Mutating a minibinder against a bacterial VapC ribonuclease

The target, a PIN domain ribonuclease of the VapC toxin family: MTENTFVDTNIFVYFRDSADESKQTIASECLSKLWENKTGYISTQVLNEYFVTVTKKIRIPLSTSDAWSDIEELEKWNPVNMNFDLLKTAYQAISTYSLSWWDALIIAAANVCGCKSILSEDFSTEKDYFGIKVINPFVS

The starting binder, 64 residues long: MTERERNMKWLMRLAEEVMKVSSEEDKREFVREMREIVEEYGDIDVIIKKGQNLAMRFLFRAGR

Modelled complex:
Amino acid sequence: MTENTFVDTNIFVYFRDSADESKQTIASECLSKLWENKTGYISTQVLNEYFVTVTKKIRIPLSTSDAWSDIEELEKWNPVNMNFDLLKTAYQAISTYSLSWWDALIIAAANVCGCKSILSEDFSTEKDYFGIKVINPFVS
Amino acid sequence: MTERERNMKWLMRLAEEVMKVSSEEDKREFVREMREIVEEYGDIDVIIKKGQNLAMRFLFRAGR
Repeated sequence: MTENTFVDTNIFVYFRDSADESKQTIASECLSKLWENKTGYISTQVLNEYFVTVTKKIRIPLSTSDAWSDIEELEKWNPVNMNFDLLKTAYQAISTYSLSWWDALIIAAANVCGCKSILSEDFSTEKDYFGIKVINPFVS
Repeated sequence: MTERERNMKWLMRLAEEVMKVSSEEDKREFVREMREIVEEYGDIDVIIKKGQNLAMRFLFRAGR
């Protein structure tokens, strides 16, 4: 991925969690290109969801200290912070598109970053949101 | 393939990626910290898991 790409939480979770080796490999390949090109973007929502998921929800949870170490490194990506302007953009997205509130916040964050695409399992790859393409790497 | 063999292959893949995408300073630090884990712990499965965690931390760092 050479274009600016917003990375949804599930990509990082699949990379960390060995429960699905196929998805772990695919997530690794996606992230490798973003690491190489320095084109990955995230938000504080991604950090919050990541922490909860890897410490509480995956089959073999990380310790909170290991998860926090991951958060400290991901902070260096300069995550988009939640503010009222972001909420207003999310509201416009749900007024224009059929999206959950949480997905609309992801669209809003990607928009603020100037991302051309969003990498996520949870969105349809058939839609364009404010000119931002959603890519699900786990489908052929 | 055994679980240990699979975990070792994943570690080696992660380490290869660290050496590919990280700065020269981060590569040296990763090698140093990996050596410390190997020297401190006697259980190979513990070494593999701690190594995987270390490599993933360095890869997250490399994203920026």

The site is mostly helical. It combines hydrophobic target residues (Phe12, Phe15, Trp35, Tyr50, Leu74, Trp77) with acidic ones (including Glu21, Glu29, Glu36, Asp66 and Glu73), and the binder meets them with helices 1 and 3. Every structure and outcome here is computed, and none comes from a binding measurement. Each step mutates the template, meaning the best binder so far, which is replaced only when a variant scores above it.

1. What does p.Glu17Met/p.Lys20Arg do in helix 1? Glu17 hydrogen-bonds to target Ser32 and rests against Trp35, while Lys20 forms a salt bridge with target Glu36. Result: The variant scores about level with the template. Met17 lies against target Ser28, and Arg20 keeps the salt bridge while taking over the bond to Ser32, which may offset the loss of glutamate.

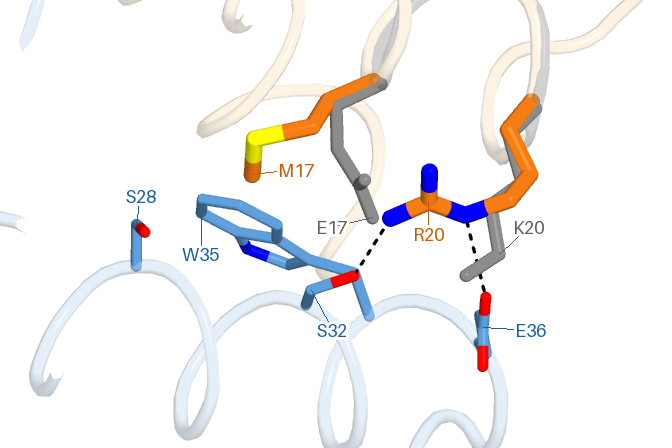
Mutations p.Glu17Met/p.Lys20Arg with target Ser28, Ser32, Trp35 and Glu36, showing old side chains in gray, new ones in orange and target residues in blue. Here and below, any dashes link polar atoms that lie close in one sampled model; the description keeps to bonds found in a majority of the models.

2. In helix 3, Leu59 touches target Trp35 and makes a backbone hydrogen bond with it. How does its isomer fare in p.Leu59Ile? Result: It scores far below the template, with no reliable placement on the target. Isoleucine branches closer to the backbone, which may disturb the helix or its fit against the tryptophan.

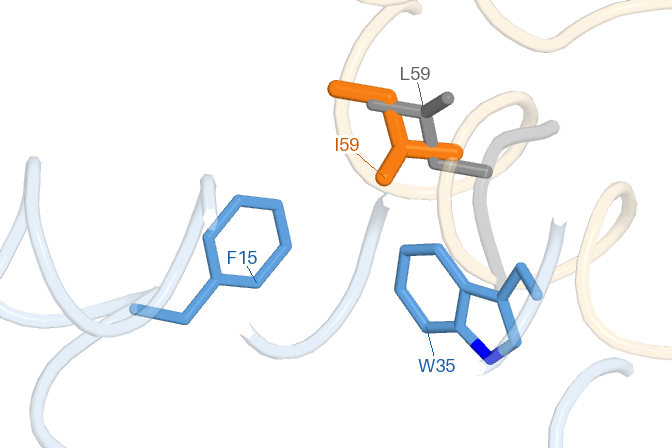
Mutation p.Leu59Ile with target Phe15 and Trp35.

3. Arg6 in helix 1 pairs with target Glu21, and Arg64 at the binder's tail lies against target Lys76. What follows from p.Arg6Asn/p.Arg64Glu? Result: The pair scores far below the template, and its binding position is uncertain. Losing the Glu21 salt bridge is a plausible cause, but the two effects cannot be separated.

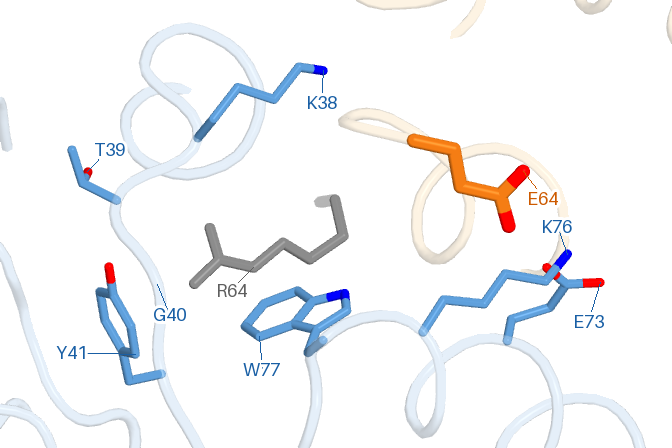
Mutation p.Arg64Glu, overlaid on the template's pose, with target Lys38, Glu73, Lys76 and Trp77.

4. What if Arg64, beside target Lys76, changes alone and keeps its charge, as in p.Arg64Lys? Result: The score is essentially unchanged. Lys64 still touches Lys76 despite their like charges, so arginine's particular head group appears dispensable here.

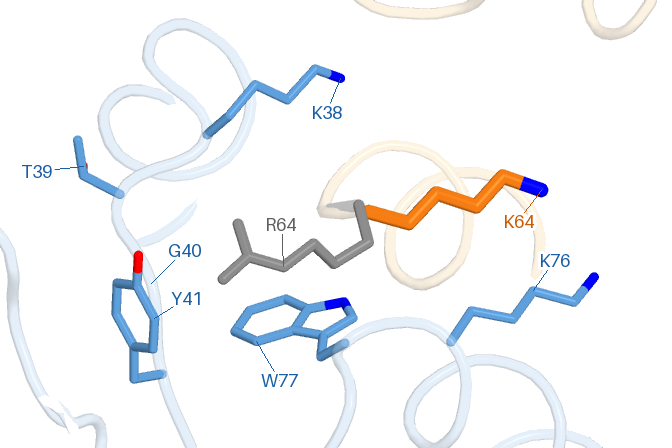
Mutation p.Arg64Lys with target Lys38, Lys76 and Trp77.

5. Arg13 in helix 1 forms a salt bridge with target Glu29, and Phe60 in helix 3 nestles among target Phe12, Phe15, Tyr50, Asp70 and Leu74. Where does p.Arg13His/p.Phe60Leu land? Result: It scores below the template. His13 only grazes target Ser28. Leu60 keeps a backbone hydrogen bond to target Trp77 but loses Phe15 and Tyr50. Binder Trp10 and Glu17 also part from target Phe15 and Trp35, respectively. The missing salt bridge, the thinner packing or both could be responsible.

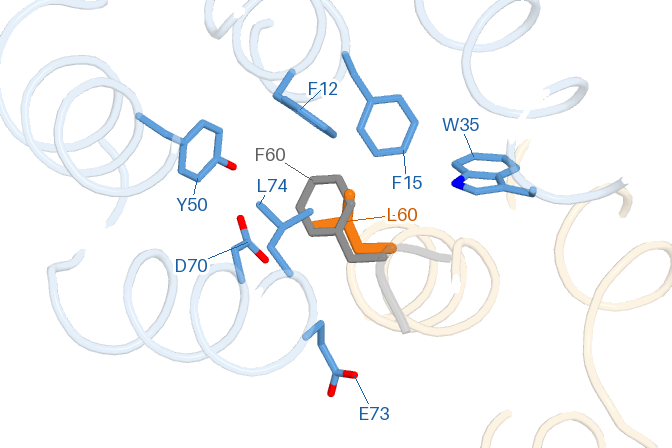
Mutation p.Phe60Leu with target Phe12, Phe15, Tyr50, Asp70 and Leu74.

6. Suppose two arginines become hydrophobic: Arg13, paired with target Glu29, and Arg57, reaching from helix 3 to target Glu73. What comes of p.Arg13Leu/p.Arg57Trp? Result: This variant scores far below the template and yields no trustworthy complex. Removing positive charges beside acidic partners probably hurts, though neither mutation can be blamed alone.

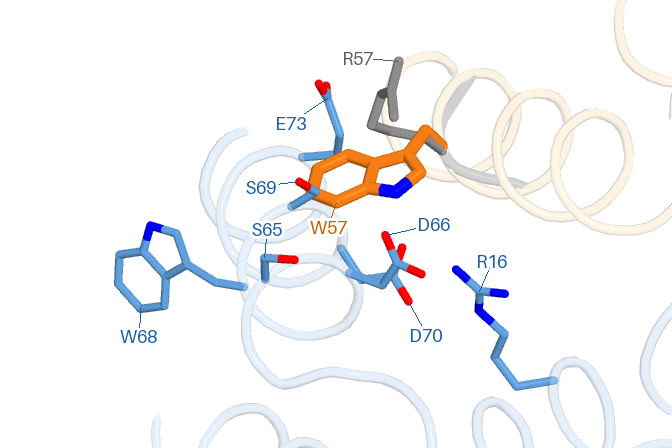
Mutation p.Arg57Trp, overlaid on the template's pose, with target Asp66, Ser69, Asp70 and Glu73.

7. How does p.Glu17Phe do, putting a ring where glutamate meets target Ser32 and Trp35? Result: It scores on a par with the template. Phe17 sits against target Ser28 and Ser32 without the hydrogen bond, suggesting that this bond is replaceable.

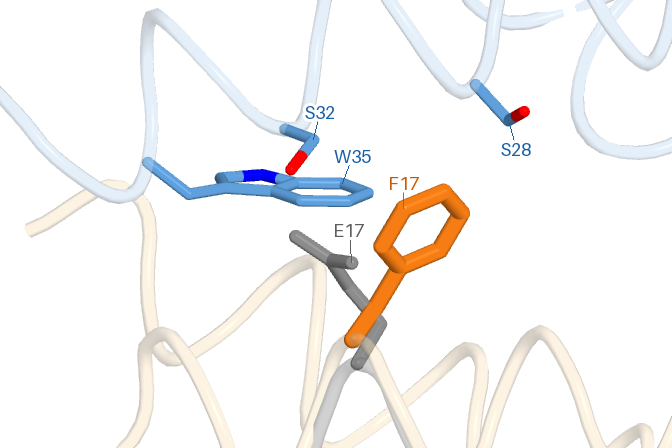
Mutation p.Glu17Phe with target Ser28, Ser32 and Trp35.

8. What happens when p.Arg13Glu reverses the charge of the residue paired with target Glu29? Result: The design scores far below the template, and no dependable pose emerges. Glu13 would likely repel Glu29. This single mutation supports a role for the salt bridge, consistent with steps 5 and 6.

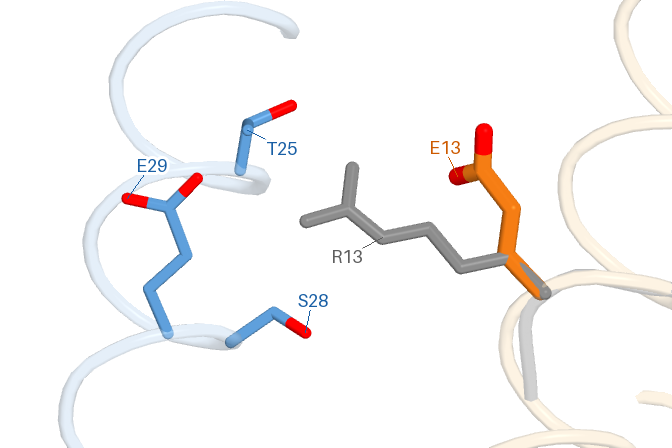
Mutation p.Arg13Glu, overlaid on the template's pose, with target Thr25, Ser28 and Glu29.

9. And what of neutral amides, in p.Arg13Asn/p.Met56Gln? Arg13 pairs with target Glu29, while Met56 in helix 3 leans on target Phe15 and Arg16. Result: Together they score far below the template, leaving the binder's placement unresolved. Losing Arg13 might suffice, although a polar group beside Phe15 could add to the cost.

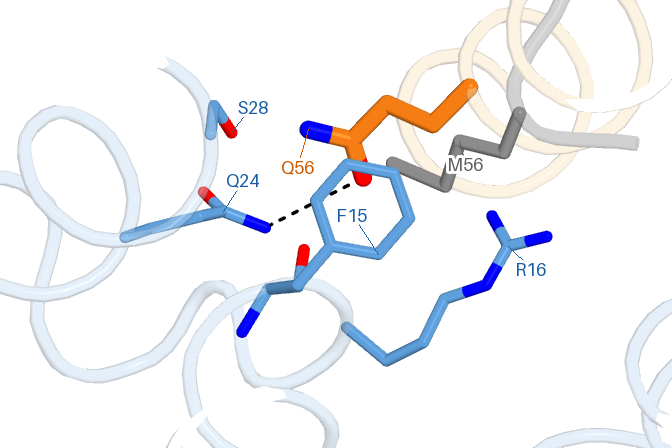
Mutation p.Met56Gln with target Phe15, Arg16, Gln24 and Ser28.

10. Trp10 in helix 1 contacts target Phe15, Gln24 and Ser28, and Gly63 at the end of helix 3 just brushes target Trp35, Lys38 and Trp77. What does p.Trp10Tyr/p.Gly63Tyr bring? Result: It scores far below the template, without a convincing bound arrangement. A smaller ring at 10 may cover less surface, or a bulky one at 63 may crowd the target.

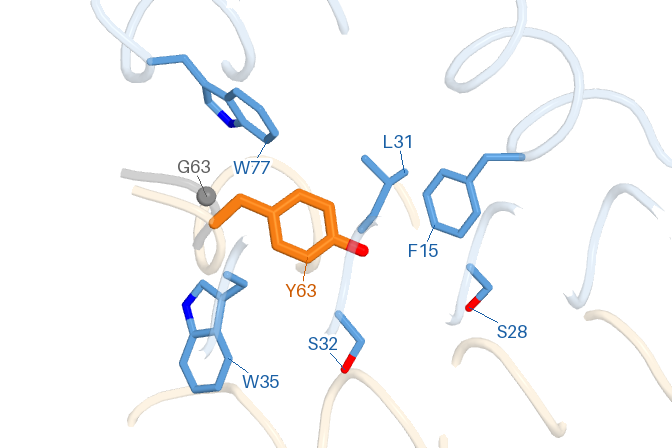
Mutation p.Gly63Tyr with target Phe15, Leu31, Trp35 and Trp77.

11. Glu17 bonds to target Ser32, and Phe60 sits in the pocket that includes target Phe12, Phe15 and Tyr50. How does p.Glu17Leu/p.Phe60Tyr compare? Result: The pair scores above the template and takes its place. Leu17 makes only glancing contact. Tyr60 preserves the phenylalanine's contacts, reaches target Trp35 and hydrogen-bonds to target Tyr50. An aromatic ring whose hydroxyl finds a partner is an appealing explanation, but a contribution from Leu17 cannot be excluded.

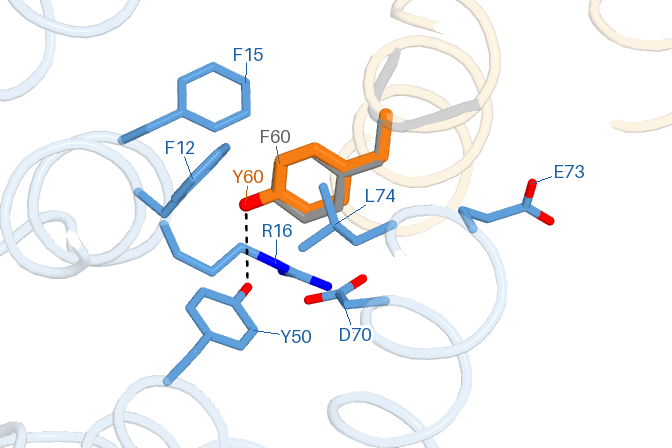
Mutation p.Phe60Tyr with target Phe12, Phe15, Tyr50, Asp70 and Leu74.

12. Binder Tyr41 lies in a loop without lasting target contact, while Met56 rests on target Phe15 and Arg16. What does shrinking both, with p.Tyr41Asn/p.Met56Ala, do? Result: The variant scores above the template, so both mutations carry forward. Ala56 touches the same partners, and Asn41 stays off the interface. The contacts do not explain the gain, though alanine's preference for helices might contribute.

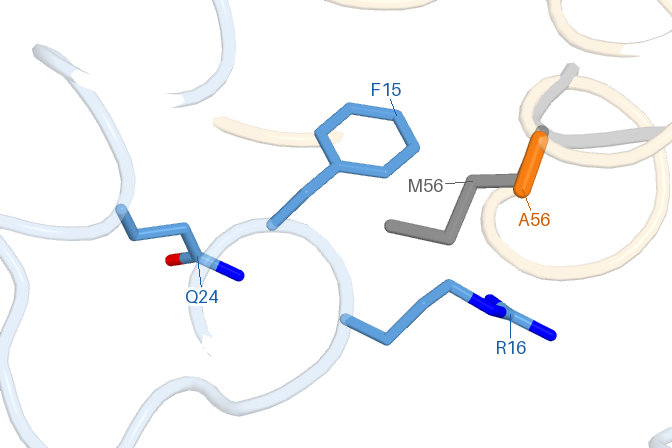
Mutation p.Met56Ala with target Phe15, Arg16 and Gln24.

13. Val31 in binder helix 2 has no persistent partner on the target. What is the effect of p.Val31Ile? Result: The two designs score about alike, and valine stays. Ile31 also lies outside the interface, where the extra carbon seems tolerated.

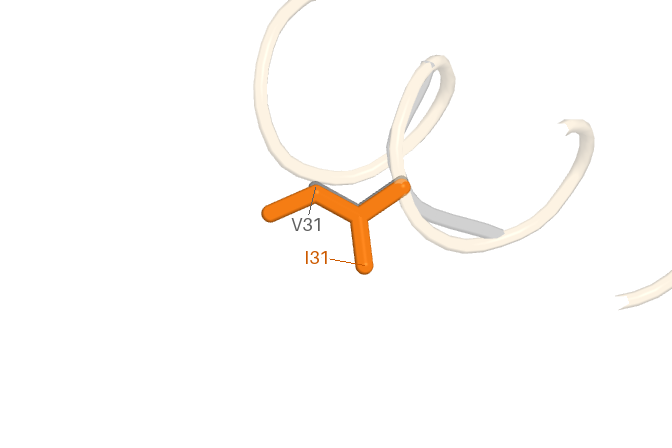
Mutation p.Val31Ile, with no target residue near enough to draw.

14. In the current template, Arg57 lies against target Ser69. Where does the charge-preserving p.Arg57Lys land? Result: It scores far below the template, and the binder cannot be placed with confidence. Positive charge alone appears insufficient, so arginine's reach or flat guanidinium group may matter, which also fits step 6.

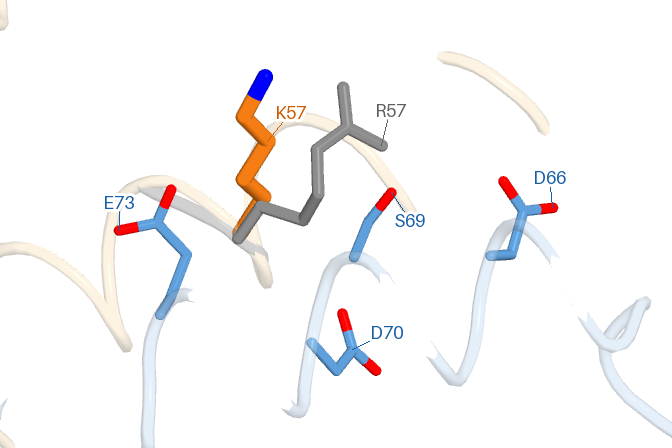
Mutation p.Arg57Lys, overlaid on the template's pose, with target Asp66, Ser69, Asp70 and Glu73.

15. Tyr60 occupies the target's aromatic pocket and hydrogen-bonds to its Tyr50. How does a flexible chain fare there, in p.Tyr60Met? Result: Methionine scores far below tyrosine. It retains target Phe15, Asp70, Leu74 and the backbone bond to Trp77, but loses Phe12, Trp35 and Tyr50, while binder Arg57 gains contact with target Glu73. As leucine hints in step 5, the pocket seems to need a ring as well as hydrophobicity.

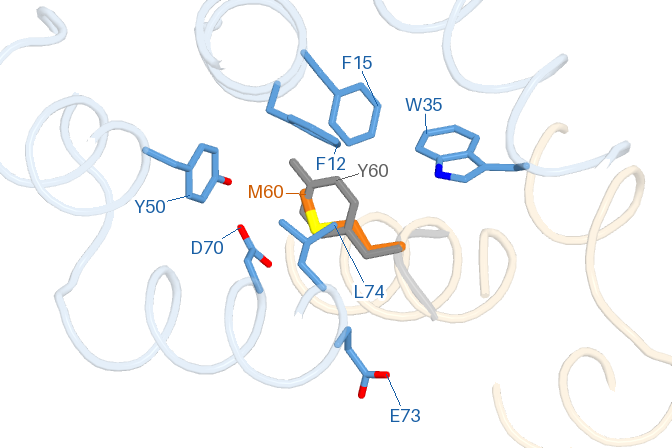
Mutation p.Tyr60Met with target Phe12, Phe15, Trp35, Tyr50 and Leu74.

16. Val18 in binder helix 1 makes no sustained contact with the target. What does p.Val18Ile change? Result: It scores above the template and is kept. Ile18 has no steady target partner either, but binder Arg57 gains target Glu73 and binder Ala56 loses target Phe15. Altered packing within the binder may shift its helices, though the contacts leave the cause open.

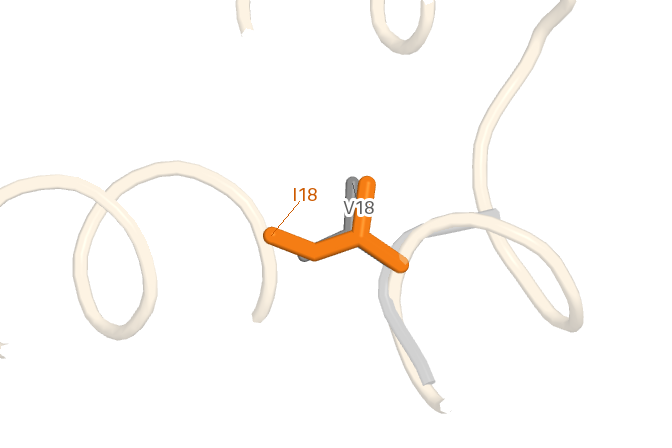
Mutation p.Val18Ile, with no target residue near enough to draw.

The best design carries p.Glu17Leu/p.Val18Ile/p.Tyr41Asn/p.Met56Ala/p.Phe60Tyr. It scores far above the starting binder, and its interface is predicted with confidence.

Its sequence: MTERERNMKWLMRLAELIMKVSSEEDKREFVREMREIVEENGDIDVIIKKGQNLAARFLYRAGR

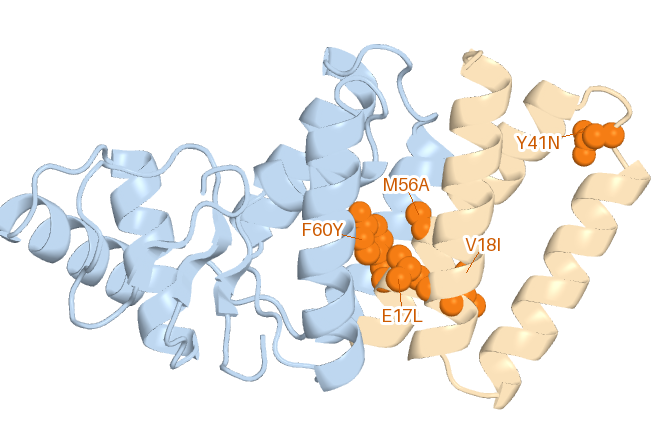
The whole final complex, with the target in pale blue, the binder in pale orange and side chains that differ from the start as orange spheres.

What, then, does this target want? The predictions favor an aromatic residue at binder position 60, where the best design's tyrosine fills the pocket and bonds to target Tyr50. Around it, binder Trp10 and Leu14 cover target Phe15, and binder Val21 and Leu59 cover target Trp35. Binder Arg6, Lys20 and Arg61 pair with target Glu21, Glu36 and Glu73, respectively, while binder Asn53 hydrogen-bonds to target Arg16 and Asp66.

The predictions also favor arginine at binder positions 13 and 57, although the Arg13 salt bridge is not among the final model's contacts. Position 17 accepts varied hydrophobic side chains, 64 accepts lysine, and 56 can be alanine, at least alongside Asn41. Isoleucine is preferred to valine at 18 even without direct contact. For predicted binding, avoid an acid at 13, a nonaromatic residue at 60, and the seemingly mild swaps to lysine at 57 or isoleucine at 59.